User: What surface does this minibinder cover on the wall-associated kinase 3-like protein from Zymobacter palmae?

Target: MQDIHRFEATSVSCFSENGVDIIGLSDDDQEPEHFVVLMQMREDGIPGEQSIEMQTEATGRPVTEGFTAVRLARHHMEVALTEKWQELLGYGTIEVTLPERHEHQLLAQYLHLCLDNTAIELTIDN

Starting binder: MSEEELERLEERIRRRYIYFALFFFMIFFKGFQRRLEEIAEEYGDDPEALEEEVRELYRRYENRFVERMEKIEEELEEELEEARRRR

Structure prediction before any mutation:
């Protein structure tokens, strides 16, 4: 059985700056303890997959090759980690419960912006 | 690794941390706004209590934000140091 790291997000942020697309999910806006940040950096013509960064409370740093798939459902988002990070962290999936009210279509749009034309699998339900 | 390649690597490293820090800034700013609205609603009829609650909110968020930024900077410096050692 693959272990799953679960937390409930109270904040879902999607924004862009200088050609970098950023998705961030966090469990608290005063003392965040659990979070997932996904960024498409678009560095110097490098294929988009190599410009994908992930950072969580557990990685300590922004990392490349952090995840292989993202699944977005109405009330949660799942991030499937690479084998490397599964071995380092002890779980293979991060499952984030989304707040009841969030900009779901914007989140889906940003997942496409970050991940389209990469080898990272994106599945969006509903 | 040439000096030029090392400089480009360090710039890419710094760039990633800038956007990671920006994410936390956005979270803390939204959280501060939310809590300020709650305080105004609860203490709006008591100016002295309102002022005290706002001052405490500002101090708490400033402390949390500064602590987070310092940790991010420490991680950045460690990664830069590691990159320099590998050349």
């Amino acid at each position: 059985m693959q272990d799953i790291h679960r937390f409930e997000a109270t904040s879902v942020s999607c924004f862009s700056e200088n050609g970098v697309d950023i998705i961030g999910l966090s469990d608290d806006d005063q003392e965040p303890e659990h979070f997932v940040v996904l960024m498409q950096m678009r560095e110097d013509g490098i294929p988009g997959e190599q410009s994908i960064e992930m950072q969580t409370e557990a990685t300590g740093r922004p990392v490349t090759e952090g995840f292989t798939a993202v699944r977005l459902a109405r009330h949660h988002m799942e991030v499937a980690l690479t084998e490397k990070w599964q071995e380092l962290l002890g779980y293979g999936t991060i499952e984030v419960t989304l707040p009841e009210r969030h900009e779901h279509q914007l989140l889906a749009q940003y997942l496409h912006l970050c991940l389209d034309n990469t080898a990272i699998e994106l599945t969006i339900d509903n | 690794m040439s000096e030029e390649e090392l400089e480009r690597l360090e710039e890419r490293i710094r760039r990633r941390y800038i956007y990671f820090a920006l994410f936390f800034f956005m979270i803390f700013f939204k959280g501060f706004q939310r809590r300020l609205e709650e305080i105004a609603e609860e203490y709006g009829d008591d100016p002295e209590a309102l002022e005290e609650e706002v001052r405490e909110l500002y101090r708490r968020y400033e402390n949390r934000f500064v602590e987070r930024m310092e940790k991010i900077e420490e991680e950045l410096e460690e990664e830069l140091e590691e990159a320099r050692r590998r050349r």

Model: Its two helices cover a patch of largely hydrophobic strands and the surrounding, often acidic, loops. All structures and binding outcomes here are computational estimates, and none has been measured. Each candidate mutates the best design so far and is compared with it, and only improvements carry forward.

User: What do G31->Y and R34->E do together?

Model: Predicted binding is weaker. The tyrosine adds a hydrogen bond to target Q30, but the glutamate replaces a salt bridge to target D29 with a likely repulsion.

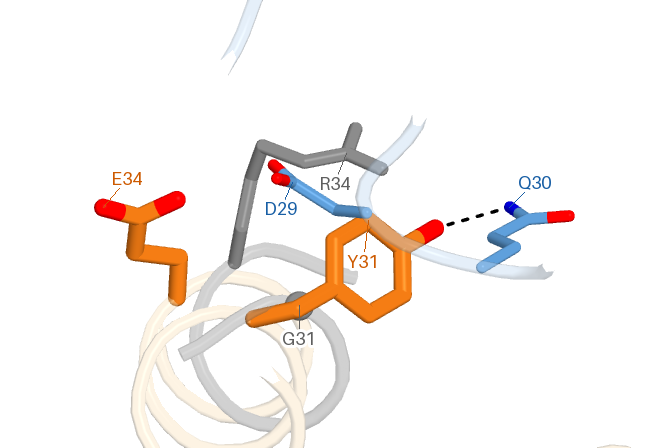
G31->Y and R34->E beside target D29 and Q30, with old side chains gray, new ones orange and target residues blue. Only one of the repeated predictions is pictured each time, with dashes for its possible hydrogen bonds; a bond that most other predictions lack is treated as absent in the text.

User: What about F23->L, Y61->H and E75->I?

Model: This candidate scores far below the start. The original residues touch target G24 and V37, Q30, and G60 and R61, respectively. The mutant cannot be placed reliably, so its contacts are unknown.

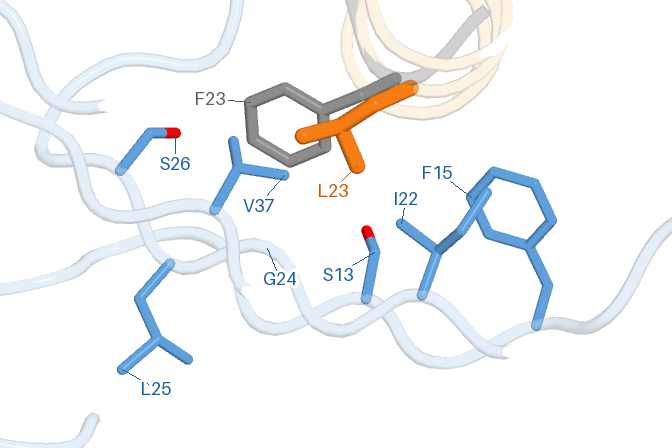
F23->L near target G24 and V37.

User: And R12->Q with R34->Q?

Model: The pair is expected to reduce affinity. Salt bridges to target E43 and D29 disappear, and neither neutral glutamine finds a lasting partner.

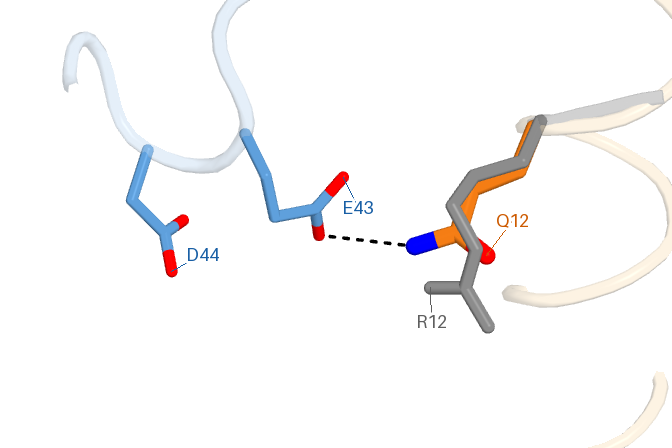
R12->Q near target E43 and D44.

User: How do R16->Q, Y17->L and I27->Y fare?

Model: Predicted binding is much weaker. Beforehand, these positions meet target E53, R61, P62 and D29. Afterward, the binder's placement is too uncertain to explain the loss.

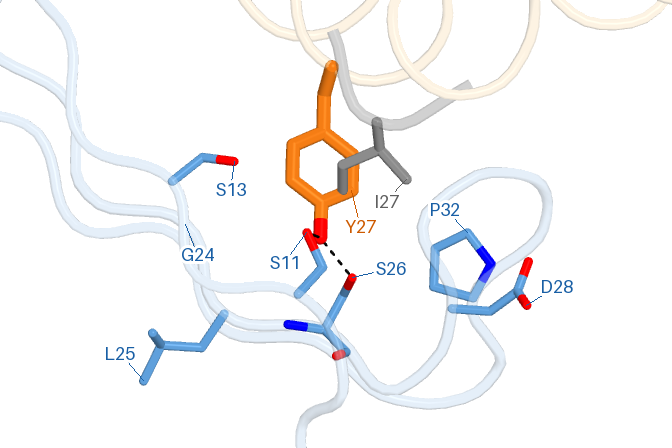
I27->Y near target S26, D28 and P32.

User: What does R15->L do alone?

Model: It is predicted to be harmful. Arginine lies against target M41 and hydrogen-bonds to its backbone. Leucine, shorter and nonpolar, keeps neither contact.

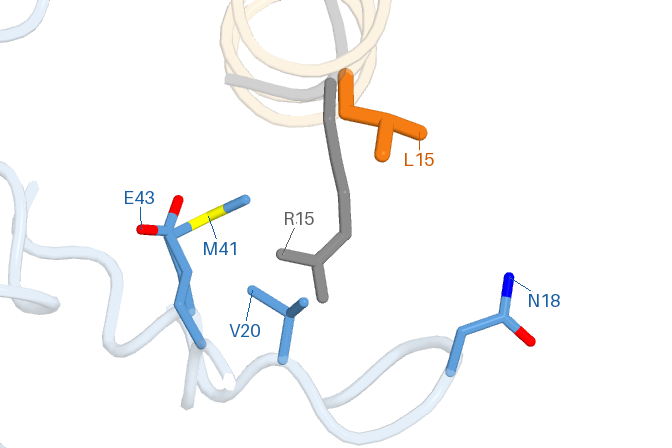
R15->L near target N18 and M41.

User: And E79->H?

Model: The modelled interaction gets stronger, so this mutation carries forward. Both side chains rest against target R61, while binder I27 loses touch with target D29. These contacts leave the gain unexplained.

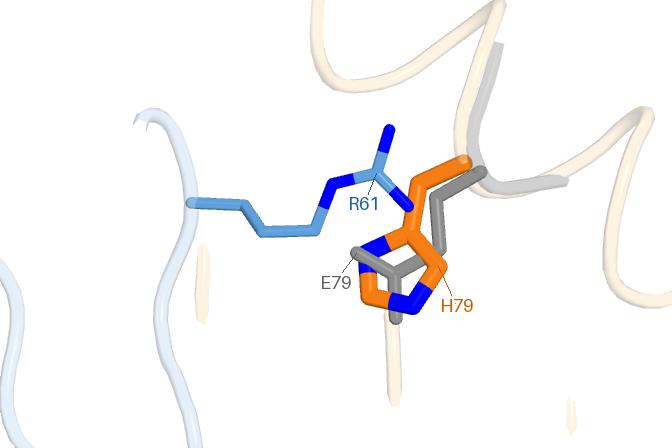
E79->H beside target R61.

User: What happens with M26->R and E75->Q?

Model: They are expected to enhance affinity, and both are kept. Arginine lies on target F15, as methionine does. Glutamine trades a salt bridge with target R61 for a hydrogen bond to the target's G60 backbone, and binder F23 gains contact with target S13. Either mutation could be responsible.

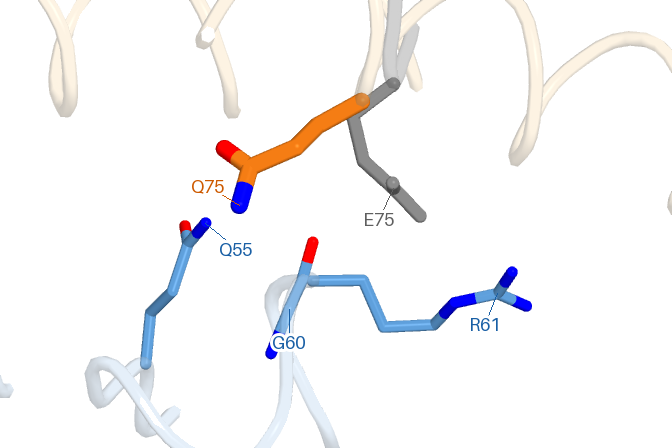
E75->Q near target G60 and R61.

User: How about R16->T with R26->W?

Model: This scores below the best design so far. Threonine still touches target E53 and P62 but cannot form arginine's salt bridges to target E43 and E53. Tryptophan keeps the contact with target F15.

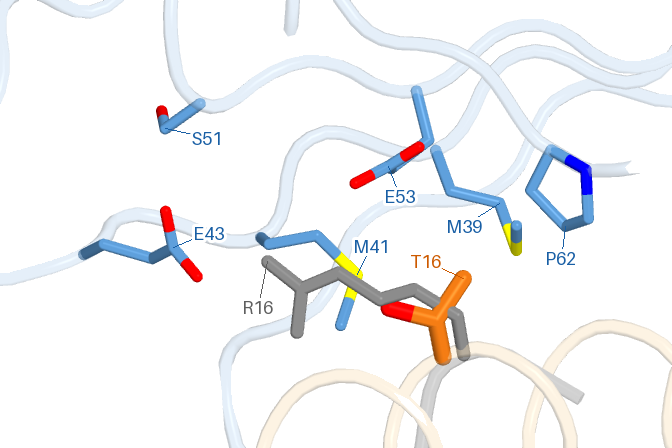
R16->T near target E43, E53 and P62.

User: And R16->E with F20->M?

Model: The modelled interaction gets much weaker. Glutamate puts negative charge beside target E53, while methionine loses the ring's contacts with target F35 and V37. Repulsion and poorer hydrophobic packing may both contribute.

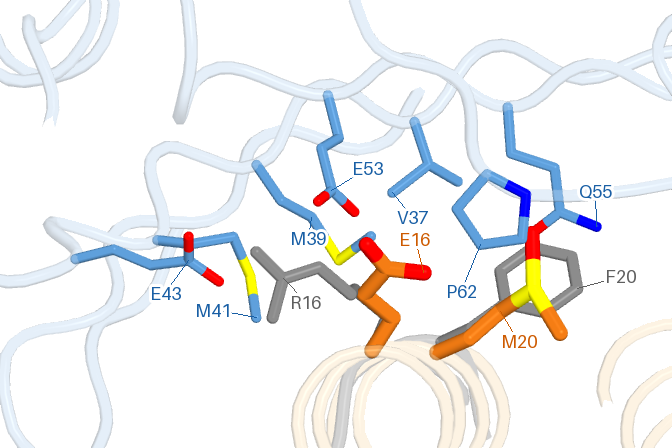
R16->E and F20->M near target V37, E53 and Q55.

User: What does I27->V do?

Model: Predicted binding is stronger, and valine stays. Its contact shifts from target P32 to D29, and binder F23 now reaches target S26. The smaller side chain may let that neighboring ring settle closer.

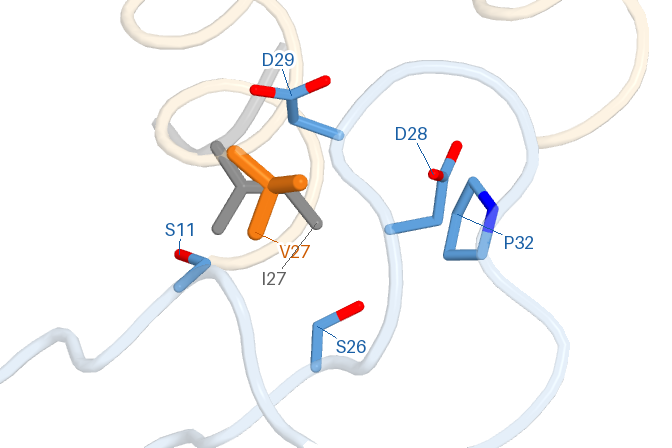
I27->V near target S26, D29 and P32.

User: And F24->W?

Model: It is predicted to be very harmful. Either ring touches target P32 and F35, but binder F23 loses target S13 and S26, and binder R26 loses a hydrogen bond to target S13. Despite new hydrogen bonds elsewhere, the extra bulk probably disturbs the helix's fit.

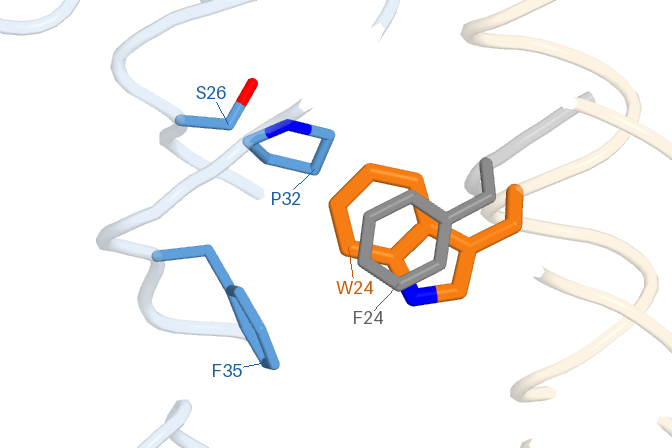
F24->W near target P32 and F35.

User: How does Y17->H fare?

Model: Predicted binding is far weaker. Histidine keeps target P62 and adds R61, yet binder R16 loses target M41, and binder F23 again loses target S13 and S26. The helix may sit differently.

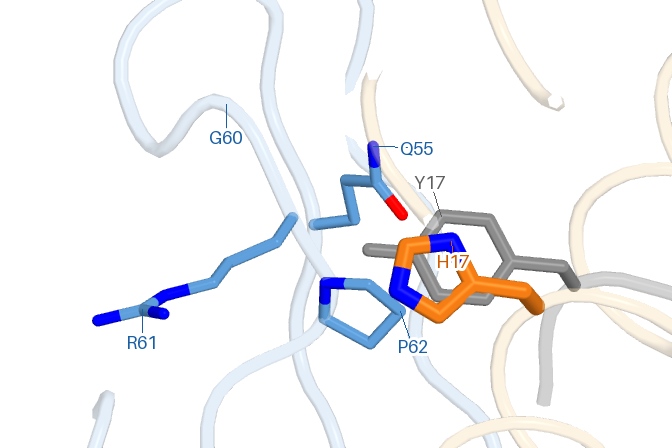
Y17->H near target R61 and P62.

User: What about L22->S?

Model: Predicted binding is essentially unchanged, so leucine stays. Serine still touches target F15 and replaces packing against target E17 with a hydrogen bond, perhaps an even trade.

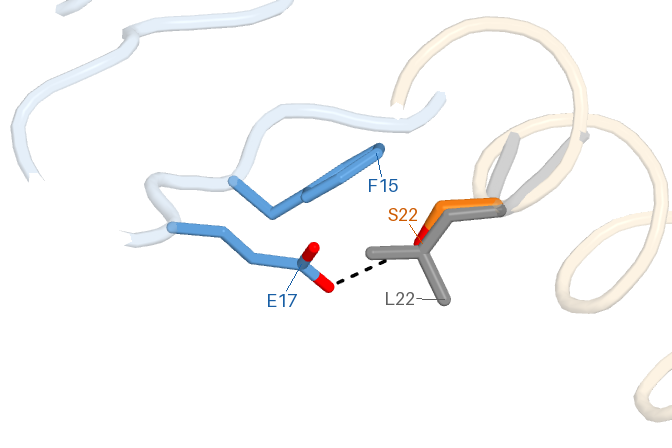
L22->S beside target F15 and E17.

User: And F29->A?

Model: It is predicted to be harmless, but without a gain it is not kept. Neither side chain makes lasting contact with the target.

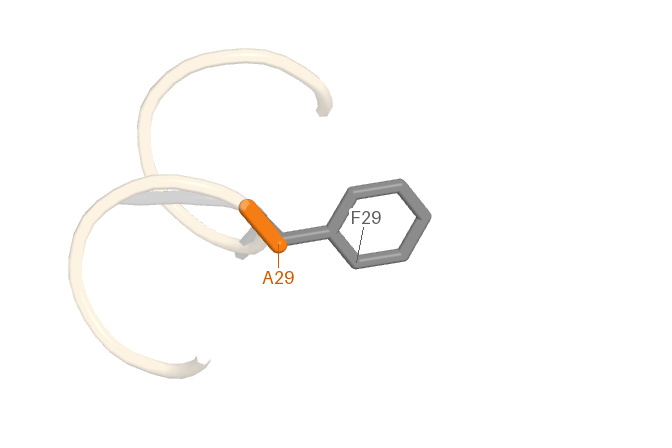
F29->A, with no target residue close enough to draw.

User: What do R60->Q and E82->M do?

Model: Together they are expected to reduce affinity. Glutamine hydrogen-bonds to target Q30, which arginine only grazes. Methionine touches target R61 but forfeits the salt bridge, possibly the greater effect.

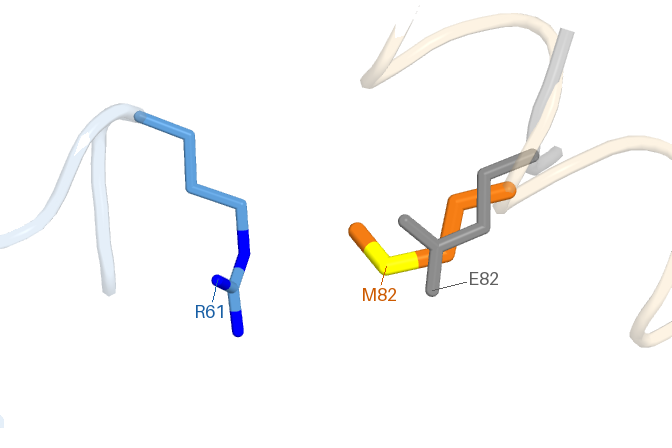
E82->M beside target R61.

User: What if L22->S and F24->W are combined?

Model: The candidate scores far below the best design so far. Serine hydrogen-bonds to target E17 and tryptophan retains the old ring's partners, but binder F23, R26 and F28 each lose a contact. The single mutations point to tryptophan as the cause.

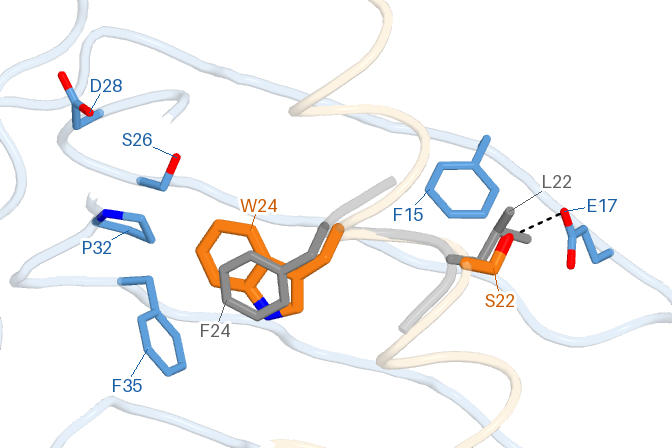
F24->W and L22->S near target F15, E17, P32 and F35.

User: And R35->H with R64->V?

Model: Predicted binding is much weaker. Position 35 only brushes the target either way. Valine still touches target Q30 and E31 but loses the salt bridge to the latter, which may contribute alongside lost hydrogen bonds elsewhere.

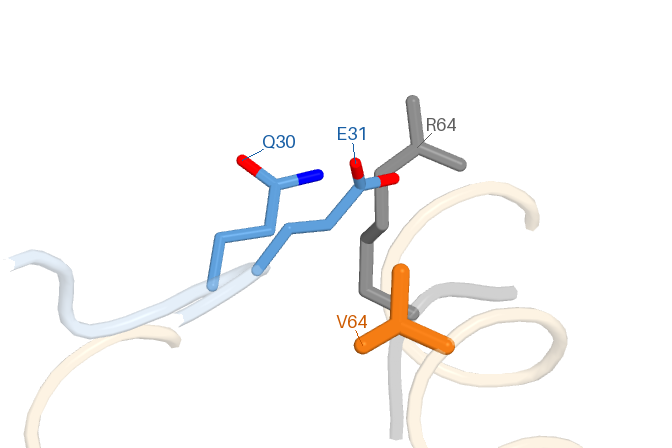
R64->V beside target Q30 and E31.

User: How about R16->A, Y19->A and E82->D?

Model: The modelled interaction gets stronger, and all three carry forward. Binder A16 keeps target M41 and P62 but gives up its salt bridges, while binder R12 takes over the one to target E53. Binder A19 retains target V20 and I22 and exchanges E17 for M39. Aspartate preserves the bridge to target R61. Small side chains may let the helix nestle against the strands, though no mutation is isolated here.

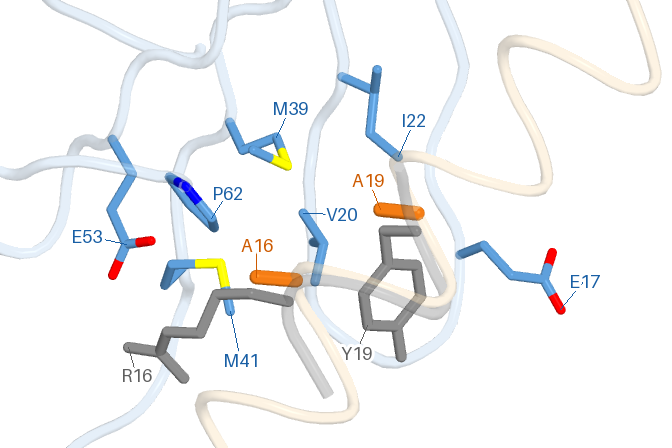
R16->A and Y19->A near target V20, I22, M39 and M41.

User: What does R64->Y do?

Model: It is predicted to be harmful. Tyrosine lies against target Q30 and E31 but cannot replace arginine's salt bridge to that glutamate. As with valine, the missing charge probably matters.

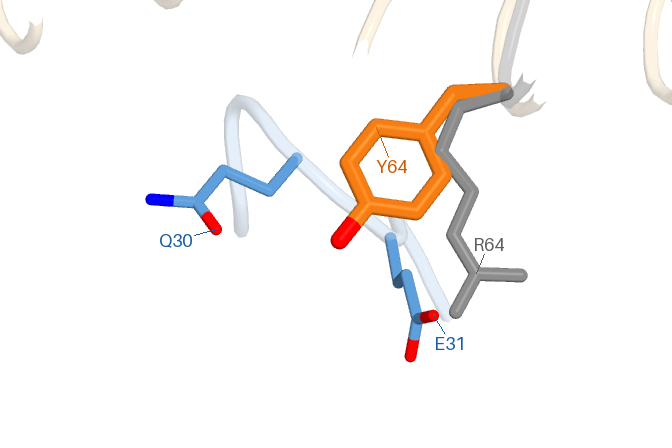
R64->Y beside target Q30 and E31.

User: Which design is best overall, and what does this target want?

Model: The best carries R16->A, Y19->A, M26->R, I27->V, E75->Q, E79->H and E82->D. Its predicted binding is far stronger than the starting design's, and its interface is modelled with confidence.

Final binder: MSEEELERLEERIRRAYIAFALFFFRVFFKGFQRRLEEIAEEYGDDPEALEEEVRELYRRYENRFVERMEKIEEQLEEHLEDARRRR

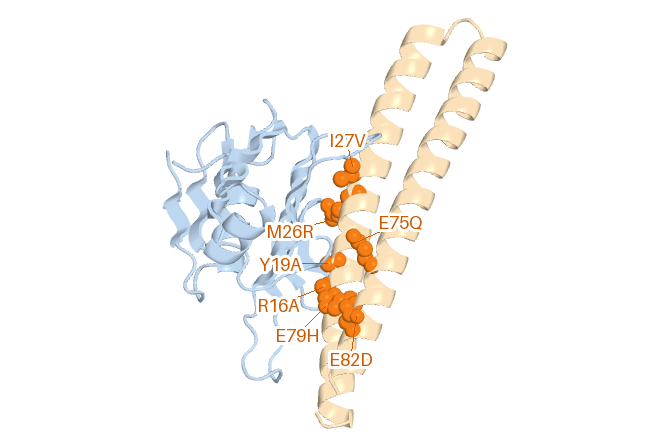
The final complex, with the target pale blue, the binder pale orange and mutated side chains as orange spheres.

The predictions favor an aromatic core on the binder's first helix: F20 on target F35 and V37, F23 across the strands around target G24, and F24 on target P32 and F35. Around it, they favor Y17 against target P62 and a compact valine at 27. Alanines at 16 and 19 suit the hydrophobic surface, at least together and with D82. Position 22 tolerates serine, and 29 tolerates alanine.

At the rim, they favor complementary charges: binder R12, R34 and R64 pair with target E53, D29 and E31, respectively, and an acid at binder position 82 pairs with target R61. Binder R15, R68 and Q75 supply hydrogen bonds to the target's backbone.

They disfavor tryptophan at binder position 24, histidine at 17, leucine at 15 and loss of the positive charge at 64. Less certainly, since the evidence comes from combined mutations, they also argue against removing the ring at binder position 20 or placing acids opposite target D29 and E53.